Client: The target is an NTF2-like protein from Aureobasidium: MTTSPSTHSFQDDQDFRRISWSWAKAYDTKDWALLRSICAPTVQWLYNSLNAQFVDKQMTIDEYVEEMSAMTGLGDPRLSTQHLLGAVVFEEVVFNGQCYIVGDWQAQASHRRILANGEVRVWDGFSYVRHYYARDVNHKWQLAGVQPHTVLISDGHPGLVLGKFD

The starting binder is a nanobody, numbered sequentially along its chain: EVQLQASGGGLVQPGGSLRLSCAASGIIDDFNFMSWYRQAPGKQREVVATIYRDGLTFYQDSVEGRFTISRDMAKNTVYLQMNSLKPEDTAVYFCNAAEGVFGTKNYWGQGTQVTVSS

The two are predicted to dock like this:
Amino acid sequence: MTTSPSTHSFQDDQDFRRISWSWAKAYDTKDWALLRSICAPTVQWLYNSLNAQFVDKQMTIDEYVEEMSAMTGLGDPRLSTQHLLGAVVFEEVVFNGQCYIVGDWQAQASHRRILANGEVRVWDGFSYVRHYYARDVNHKWQLAGVQPHTVLISDGHPGLVLGKFD
Amino acid sequence: EVQLQASGGGLVQPGGSLRLSCAASGIIDDFNFMSWYRQAPGKQREVVATIYRDGLTFYQDSVEGRFTISRDMAKNTVYLQMNSLKPEDTAVYFCNAAEGVFGTKNYWGQGTQVTVSS
């Protein structure tokens, strides 16, 4: 009697959870070394469906870290965030001819920017987010893509919290 | 270095039309979006219209139906066609381009004055 191997195992699921937790923590604590440590050499950043001002882009890991860590992005210490990930389903998908394991996470991203005058600007997004996982040459799982989808609620908007503020 | 040059302002009577132009030194398809802003005396600068890379547009409520933002990729230029102008449209108009995956790296042109007066 033979069983067909799963494309991912229970241990793989634990690796996916660790990667996605690390992604959220890296964003929220602005730990860009942690972000770099979990990413594939190329990352699909697919945020246009979240807000039209965002651009879908395939980035090298260097480009991805540069974009996320910018003072006009998530790098400004006066911008506080929490990317809360909830329940998840893992599944196989094909994207641009490549097979991935995808975690489809419930997500809430909270944003607070403190202005010089003490005013607090708010943007909270309630959605699902796909995290795409791919294996490296050493069979280690890495984050290869991030794609918000199914936007449920948006309190405020990204322009209130992201960018340059005087 | 991106440079934007806005032109086409002037004095016009209520109900009249003007067409603003914004010529870009970079390829306009490389920006997340381009916008027209305006600033009336004593007021903060406000967005009037935006055109996104995918061609979607946004208009401030007070100008929707009267103003049209468009682009000419061959001339590397973004336009604002302003019809049915009202005195409250009087302002200095600025063009803006945004880049970066968040659309938060902004470049500004110098303003062009629009005055609507009888």

Where do they meet?

Consultant: The site spans the target's strand residues W45, K57, M59 and R121, helical residues E67, M68, G159 and L160, and loops including N51 to V55, T72, G73, H157 and L162 to K164. Initially, the binder's CDR2 touches Q53 and V55, while its CDR3 rests against W45 and E67. All structures and outcomes here are unverified predictions from a structural model.

Client: Verdict on N32I, Y52L, F102Y and T104V?

Consultant: Predicted detrimental, with no reliable pose. The binder's F102 lies among the target's W45, F54, E67, M68, G73 and L162. That largely hydrophobic patch may dislike an added hydroxyl, but any of the mutations could be responsible.

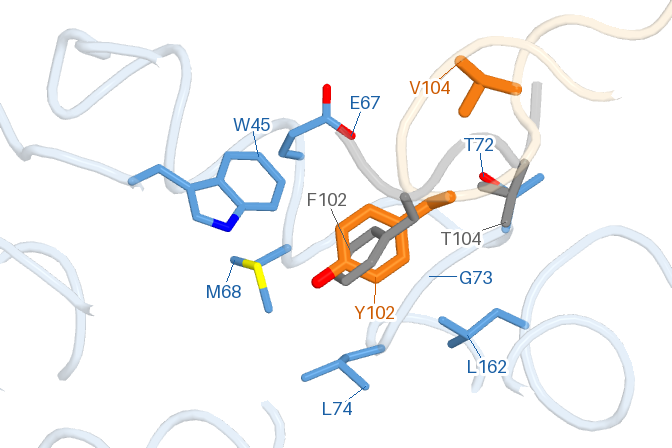
F102Y and T104V near the target's W45, M68 and T72, with old side chains gray, new ones orange and target residues blue. Only one of the repeated predictions is pictured each time, with dashes for its possible hydrogen bonds; a bond that most other predictions lack is treated as absent in the text.

Client: Are G100D and V101I bad news for binding?

Consultant: Yes, the prediction is bad news, and the pose is uncertain. The binder's G100 grazes the target's E67, which might repel an aspartate. Isoleucine also enlarges a side chain already touching the target's W45 and M59.

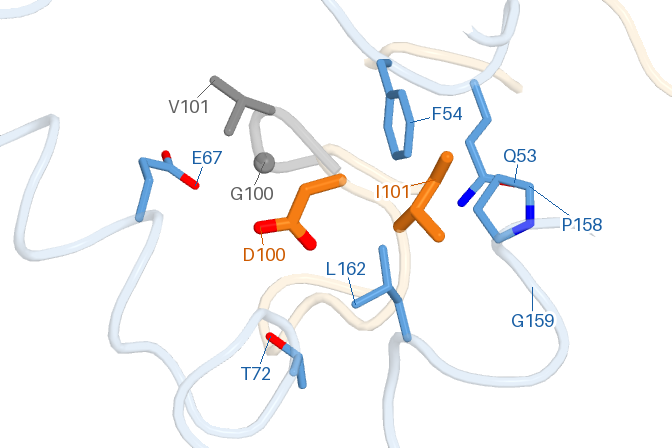
G100D and V101I overlaid on the parent pose, near the target's F54, E67 and T72.

Client: Real talk, do F33H, Y52K, R53V and F102N hurt?

Consultant: Yes, predicted binding suffers, and no convincing pose emerges. The binder's Y52 and R53 normally lean on the target's Q53 and V55. Replacing those and the hydrophobic F102 plausibly removes too much packing.

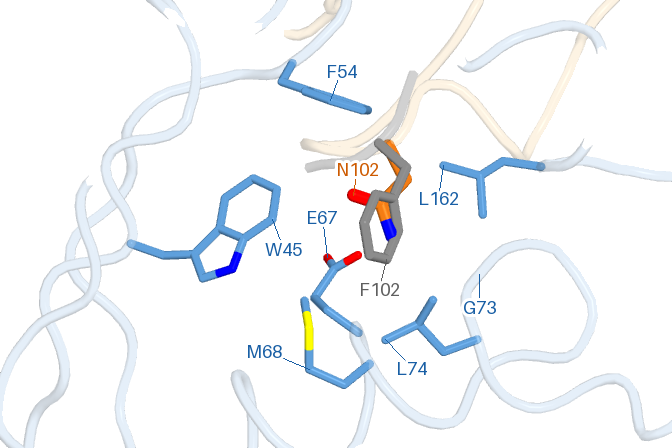
F102N overlaid on the parent pose, near the target's W45, F54 and M68.

Client: Will the target be bound less tightly after G103H and T104S?

Consultant: Yes, less tightly in the model, which cannot settle on a pose. The binder's G103 has no steady contact and T104 only brushes the target's T72, so contacts explain little. Glycine may give CDR3 flexibility it needs.

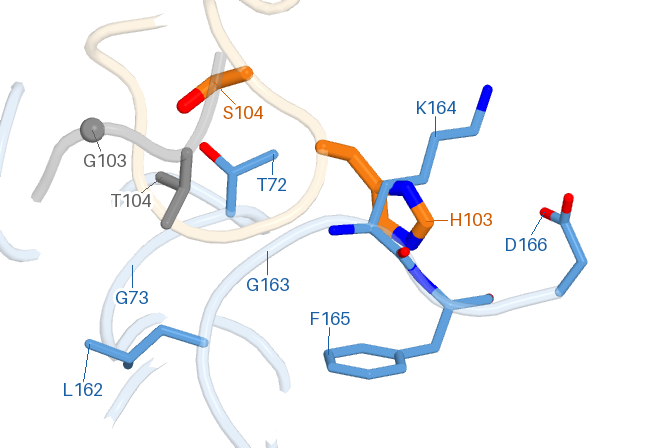
G103H and T104S overlaid on the parent pose, near the target's T72, G73 and L162.

Client: Verdict on F33Y, Y52E, D54L and T104G?

Consultant: Detrimental by prediction, again without a dependable pose. Of these binder residues, only Y52 packs on the target, at Q53. Losing its ring is one possible cause.

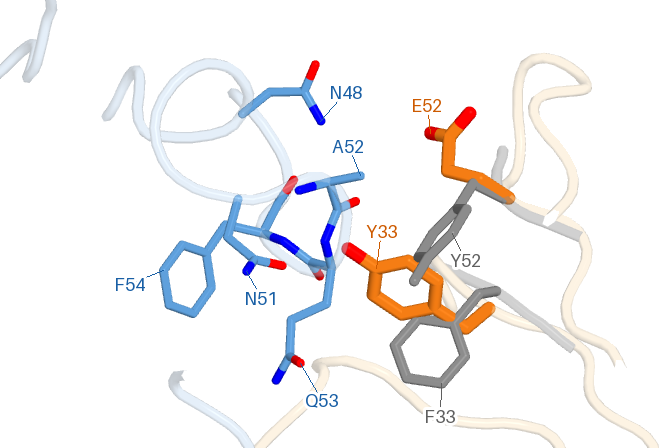
Y52E and F33Y overlaid on the parent pose, near the target's N51, A52 and Q53.

Client: Are F33Y and T104S, on their own, bad news?

Consultant: No, they are predicted good news, and both enter the parent sequence. Where phenylalanine had no steady contact, the binder's Y33 packs on the target's G163 and hydrogen-bonds to the K164 backbone, a job suited to its hydroxyl. The binder's S104 backbone bonds to the target's T72, though V101 leaves M59. Both mutations appeared in losing candidates, so a group's result cannot condemn each member.

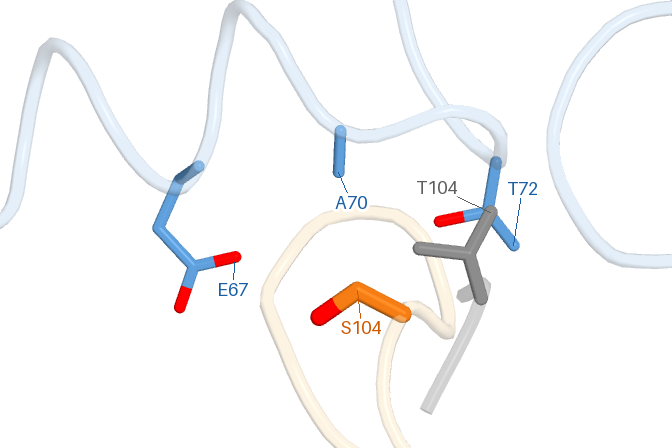
T104S near the target's E67, A70 and T72, with the old binder overlaid on the new pose.

Client: Real talk, do N32V, L56F, F58L and V101A hurt?

Consultant: Yes, computed binding suffers badly, and the pose becomes unreliable. In the parent, the binder's N32 bonds to the target's Q53, L56 touches H157, F58 covers H157, G159 and L160, and V101 meets W45 and E67. With all three CDRs altered, blame is hard to assign.

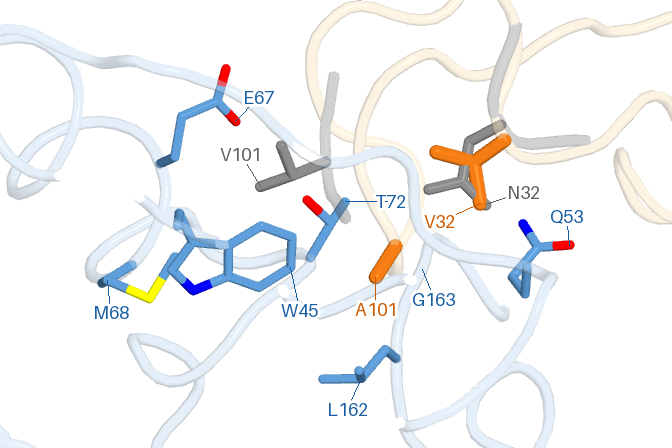
V101A and N32V overlaid on the parent pose, near the target's W45, Q53 and E67.

Client: Will the target be bound less tightly after L56F alone?

Consultant: No, more tightly, as modelled, and the parent sequence takes it. Leucine touches only the target's H157, while phenylalanine also reaches L160, so the broader ring probably covers this surface better. The binder's F58 also gains the target's R121, and V101 regains M59.

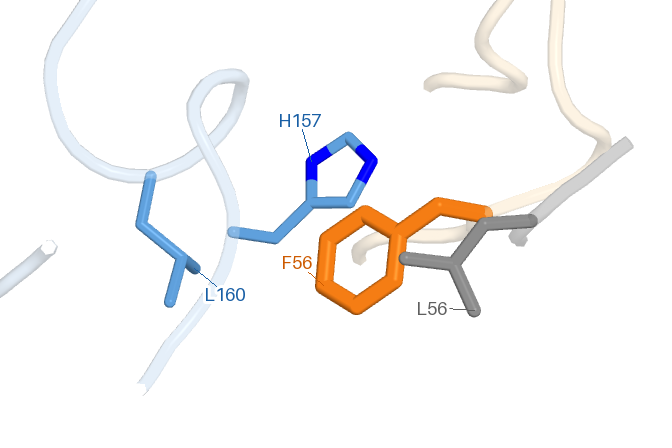
L56F beside the target's H157 and L160.

Client: Verdict on R53S?

Consultant: Predicted detrimental. The binder's long arginine packs on the target's Q53 and V55, whereas serine only bonds to the Q53 backbone. The binder's N32 and D54 lose backbone bonds to Q53, D54 leaves H157, and D61 nears the target's like-charged E119. Arginine seems to brace this whole region.

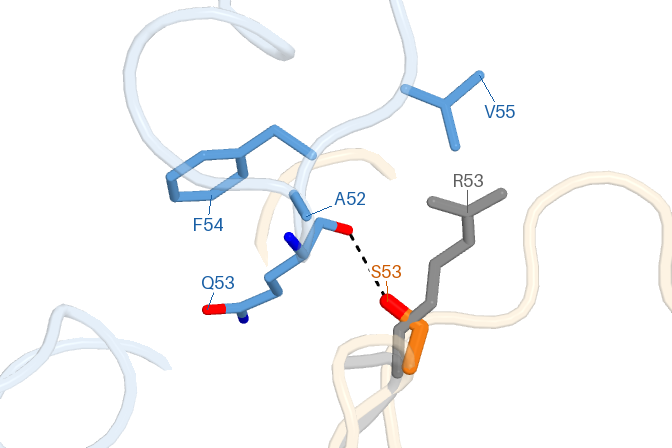
R53S beside the target's Q53, F54 and V55.

Client: Are F58E and V101A bad news?

Consultant: No, good news in the model, and both join the parent sequence. The binder's position 58 trades packing on the target's R121 for a salt bridge, a natural charge match. A101 loses the target's M59 but keeps W45 and its backbone bond to E67. In the binder, R53 and D54 gain bonds to the target's F54 backbone and N51, while several bonds to Q53 go. The salt bridge is a plausible driver, but it isn't isolated.

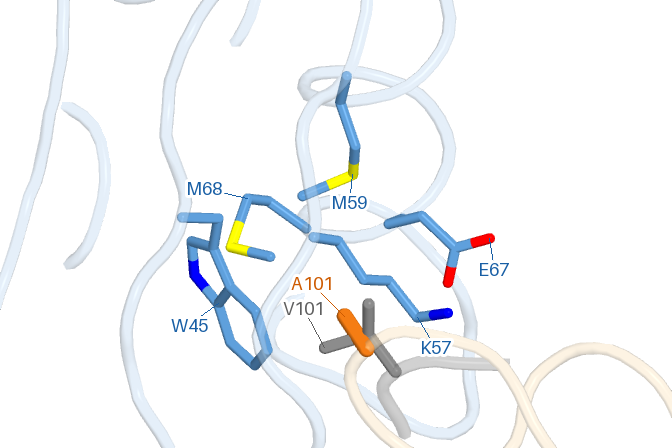
V101A near the target's W45, M59 and E67.

Client: Real talk, do T50L, F56H, F102I and G103V hurt?

Consultant: Yes, predicted binding drops sharply, with no trustworthy pose. Leucine cannot make the hydrogen bond from the binder's T50 to the target's K164. Both packing phenylalanines and a flexible glycine also go, so there are several suspects.

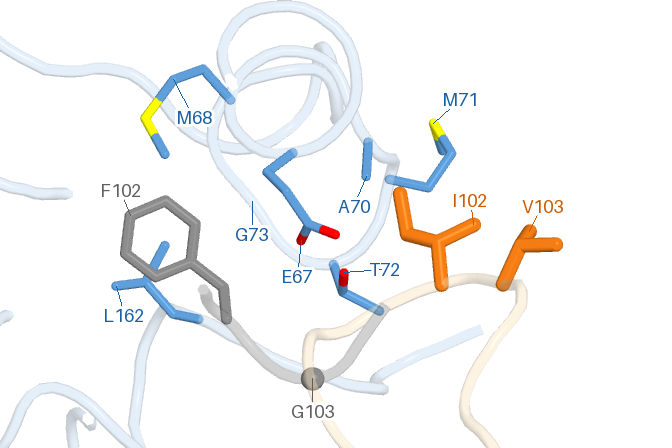
F102I and G103V overlaid on the parent pose, near the target's M68, T72 and L162.

Client: Will the target be bound less tightly after S35R, Y52N, R53H and S104T?

Consultant: Yes, far less tightly by prediction, and the pose is unresolved. The binder's Y52 now spans the target's Q53, H157 and G159, probably beyond asparagine's reach. R53's packing and S104's bond to the target's E67 are also at stake, and R35 could be repelled by the target's K164.

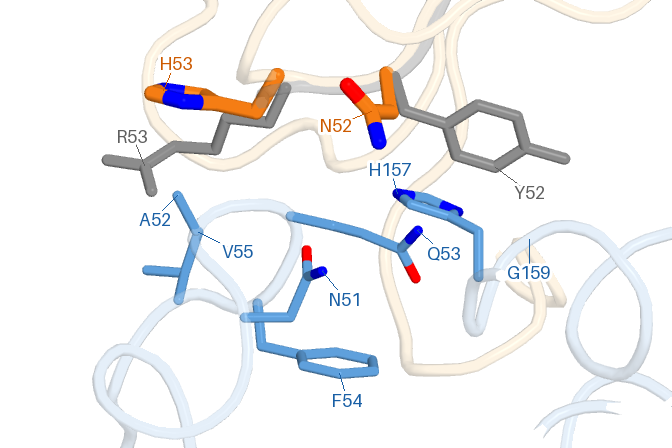
Y52N and R53H overlaid on the parent pose, near the target's Q53, V55 and H157.

Client: Verdict on F31I, N32V, A101L and N106D?

Consultant: Predicted beneficial, and the parent sequence gains all four. The binder's L101 reaches the target's K57 and M59 as well as W45 and E67, apparently filling space alanine leaves empty. D106 forms a salt bridge with the target's K164 that asparagine cannot, and the unchanged D30 pairs with K57. V32 holds the target's Q53 through its own backbone, while position 31 still has no steady contact. Some contacts go, including Y33's packing on the target's G163, and no single mutation can claim the gain.

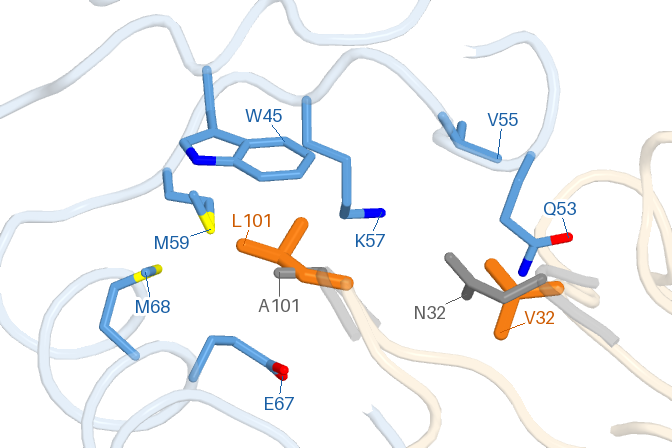
A101L and N32V near the target's W45, Q53, K57 and M59.

Client: Are R53Y and F102T bad news?

Consultant: Yes, very bad news in the model. The binder's T102 hydrogen-bonds to the target's E67 and T72 but gives up W45, F54 and M68. Y53 shifts its packing from the target's Q53 and V55 to N51 and F54, and the binder's V32 and Y33 lose hydrogen bonds. New polar contacts seemingly cannot replace a buried ring, though either mutation may contribute.

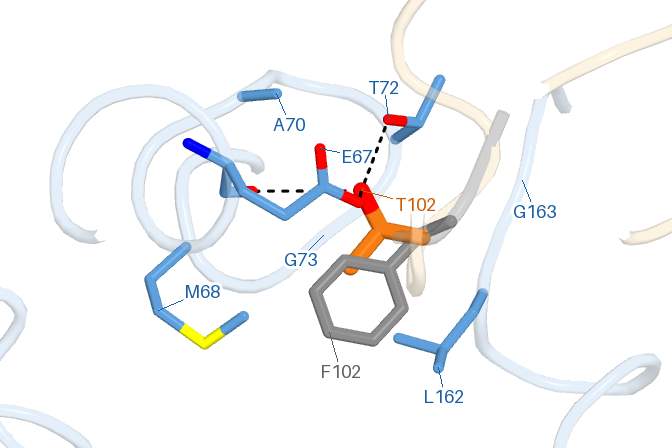
F102T near the target's E67, M68 and T72.

Client: Real talk, does D29S hurt?

Consultant: No, the prediction is about neutral, and the parent keeps D29. Either side chain only skims the target's V55, so this CDR1 position probably matters little.

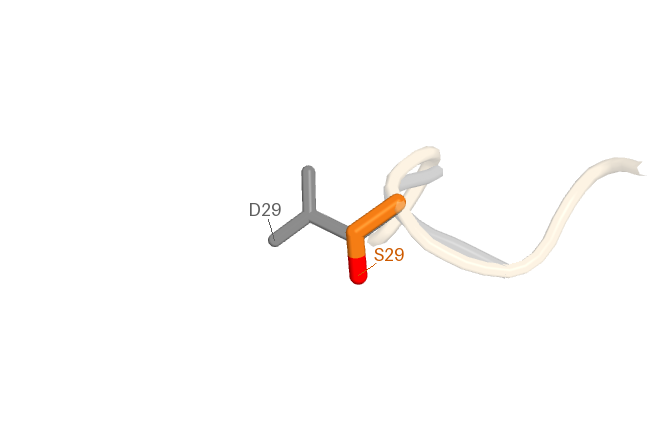
D29S, with no target residue close enough to draw.

Client: Will the target be bound less tightly after D54P and S104D?

Consultant: Yes, much less tightly, as computed, and the pose shifts. Proline keeps the target's A52 and Q53 but loses aspartate's packing and hydrogen bond with H157. The binder's D104 bonds to the target's T72, yet puts a negative charge beside E67, serine's former partner. Either could unsettle the binder, whose D30, V32 and Y33 also lose polar contacts.

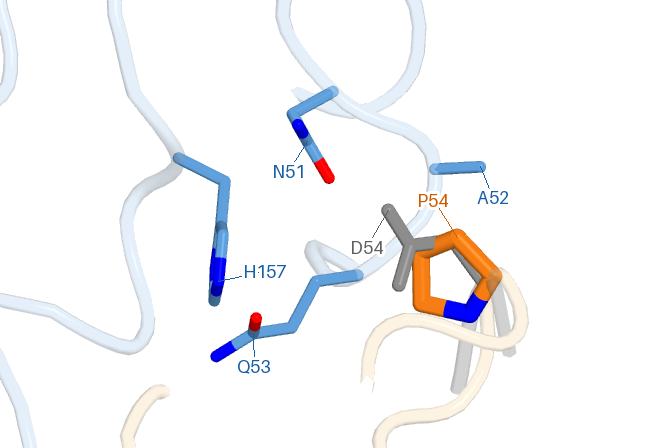
D54P near the target's A52, Q53 and H157.

Client: Verdict on L101F?

Consultant: Predicted strongly detrimental, with no credible pose. The binder's leucine nestles among the target's W45, K57, M59 and E67. Valine and alanine also fit there, so a rigid aromatic ring is probably too bulky.

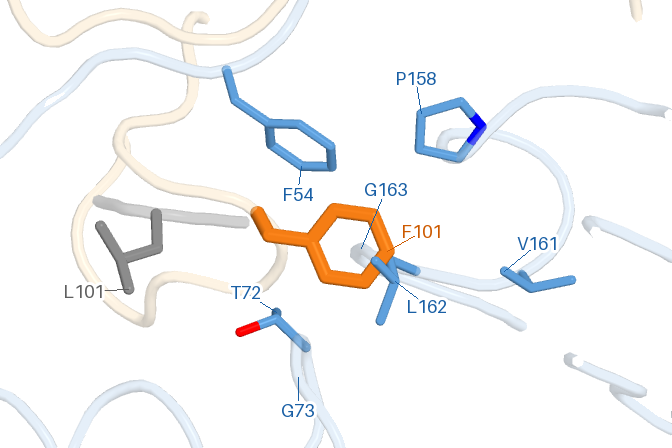
L101F overlaid on the parent pose, near the target's F54, T72 and L162.

Client: Which design comes out best?

Consultant: The one carrying F31I, N32V, F33Y, L56F, F58E, V101L, T104S and N106D. It is predicted to bind far better than the start, with a confidently modelled interface: EVQLQASGGGLVQPGGSLRLSCAASGIIDDIVYMSWYRQAPGKQREVVATIYRDGFTEYQDSVEGRFTISRDMAKNTVYLQMNSLKPEDTAVYFCNAAEGLFGSKDYWGQGTQVTVSS

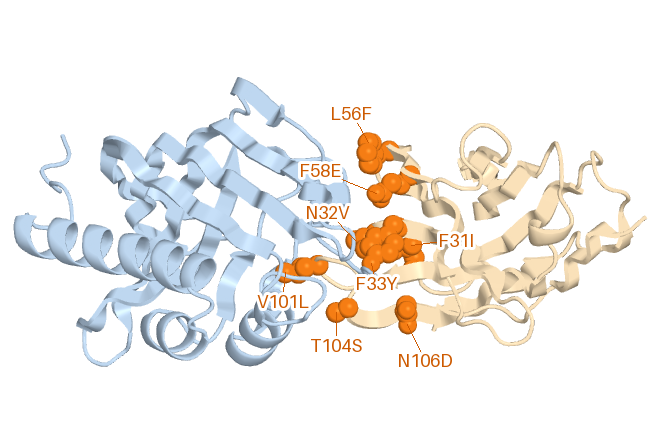
The final complex, with the target pale blue, the binder pale orange and side chains that differ from the start as orange spheres.

Client: So what does this target want from a binder?

Consultant: The predictions favor a hydrophobic CDR3 core, with leucine at 101 and phenylalanine at 102 against the target's W45, M59, F54 and M68. In CDR2, they favor aromatic Y52 and F56 around the target's H157, long R53 along Q53 and V55, and D54 bonding to H157. Around these, the binder's acidic D30, E58 and D106 pair with the target's K57, R121 and K164, while Y33 and S104 supply hydrogen bonds.

The clearest things to avoid are an aromatic ring at binder position 101 and a short serine at 53. Replacing Y52, F102 or G103, or placing an acid beside the target's E67, also looks unfavorable, though that evidence comes only from combined mutations.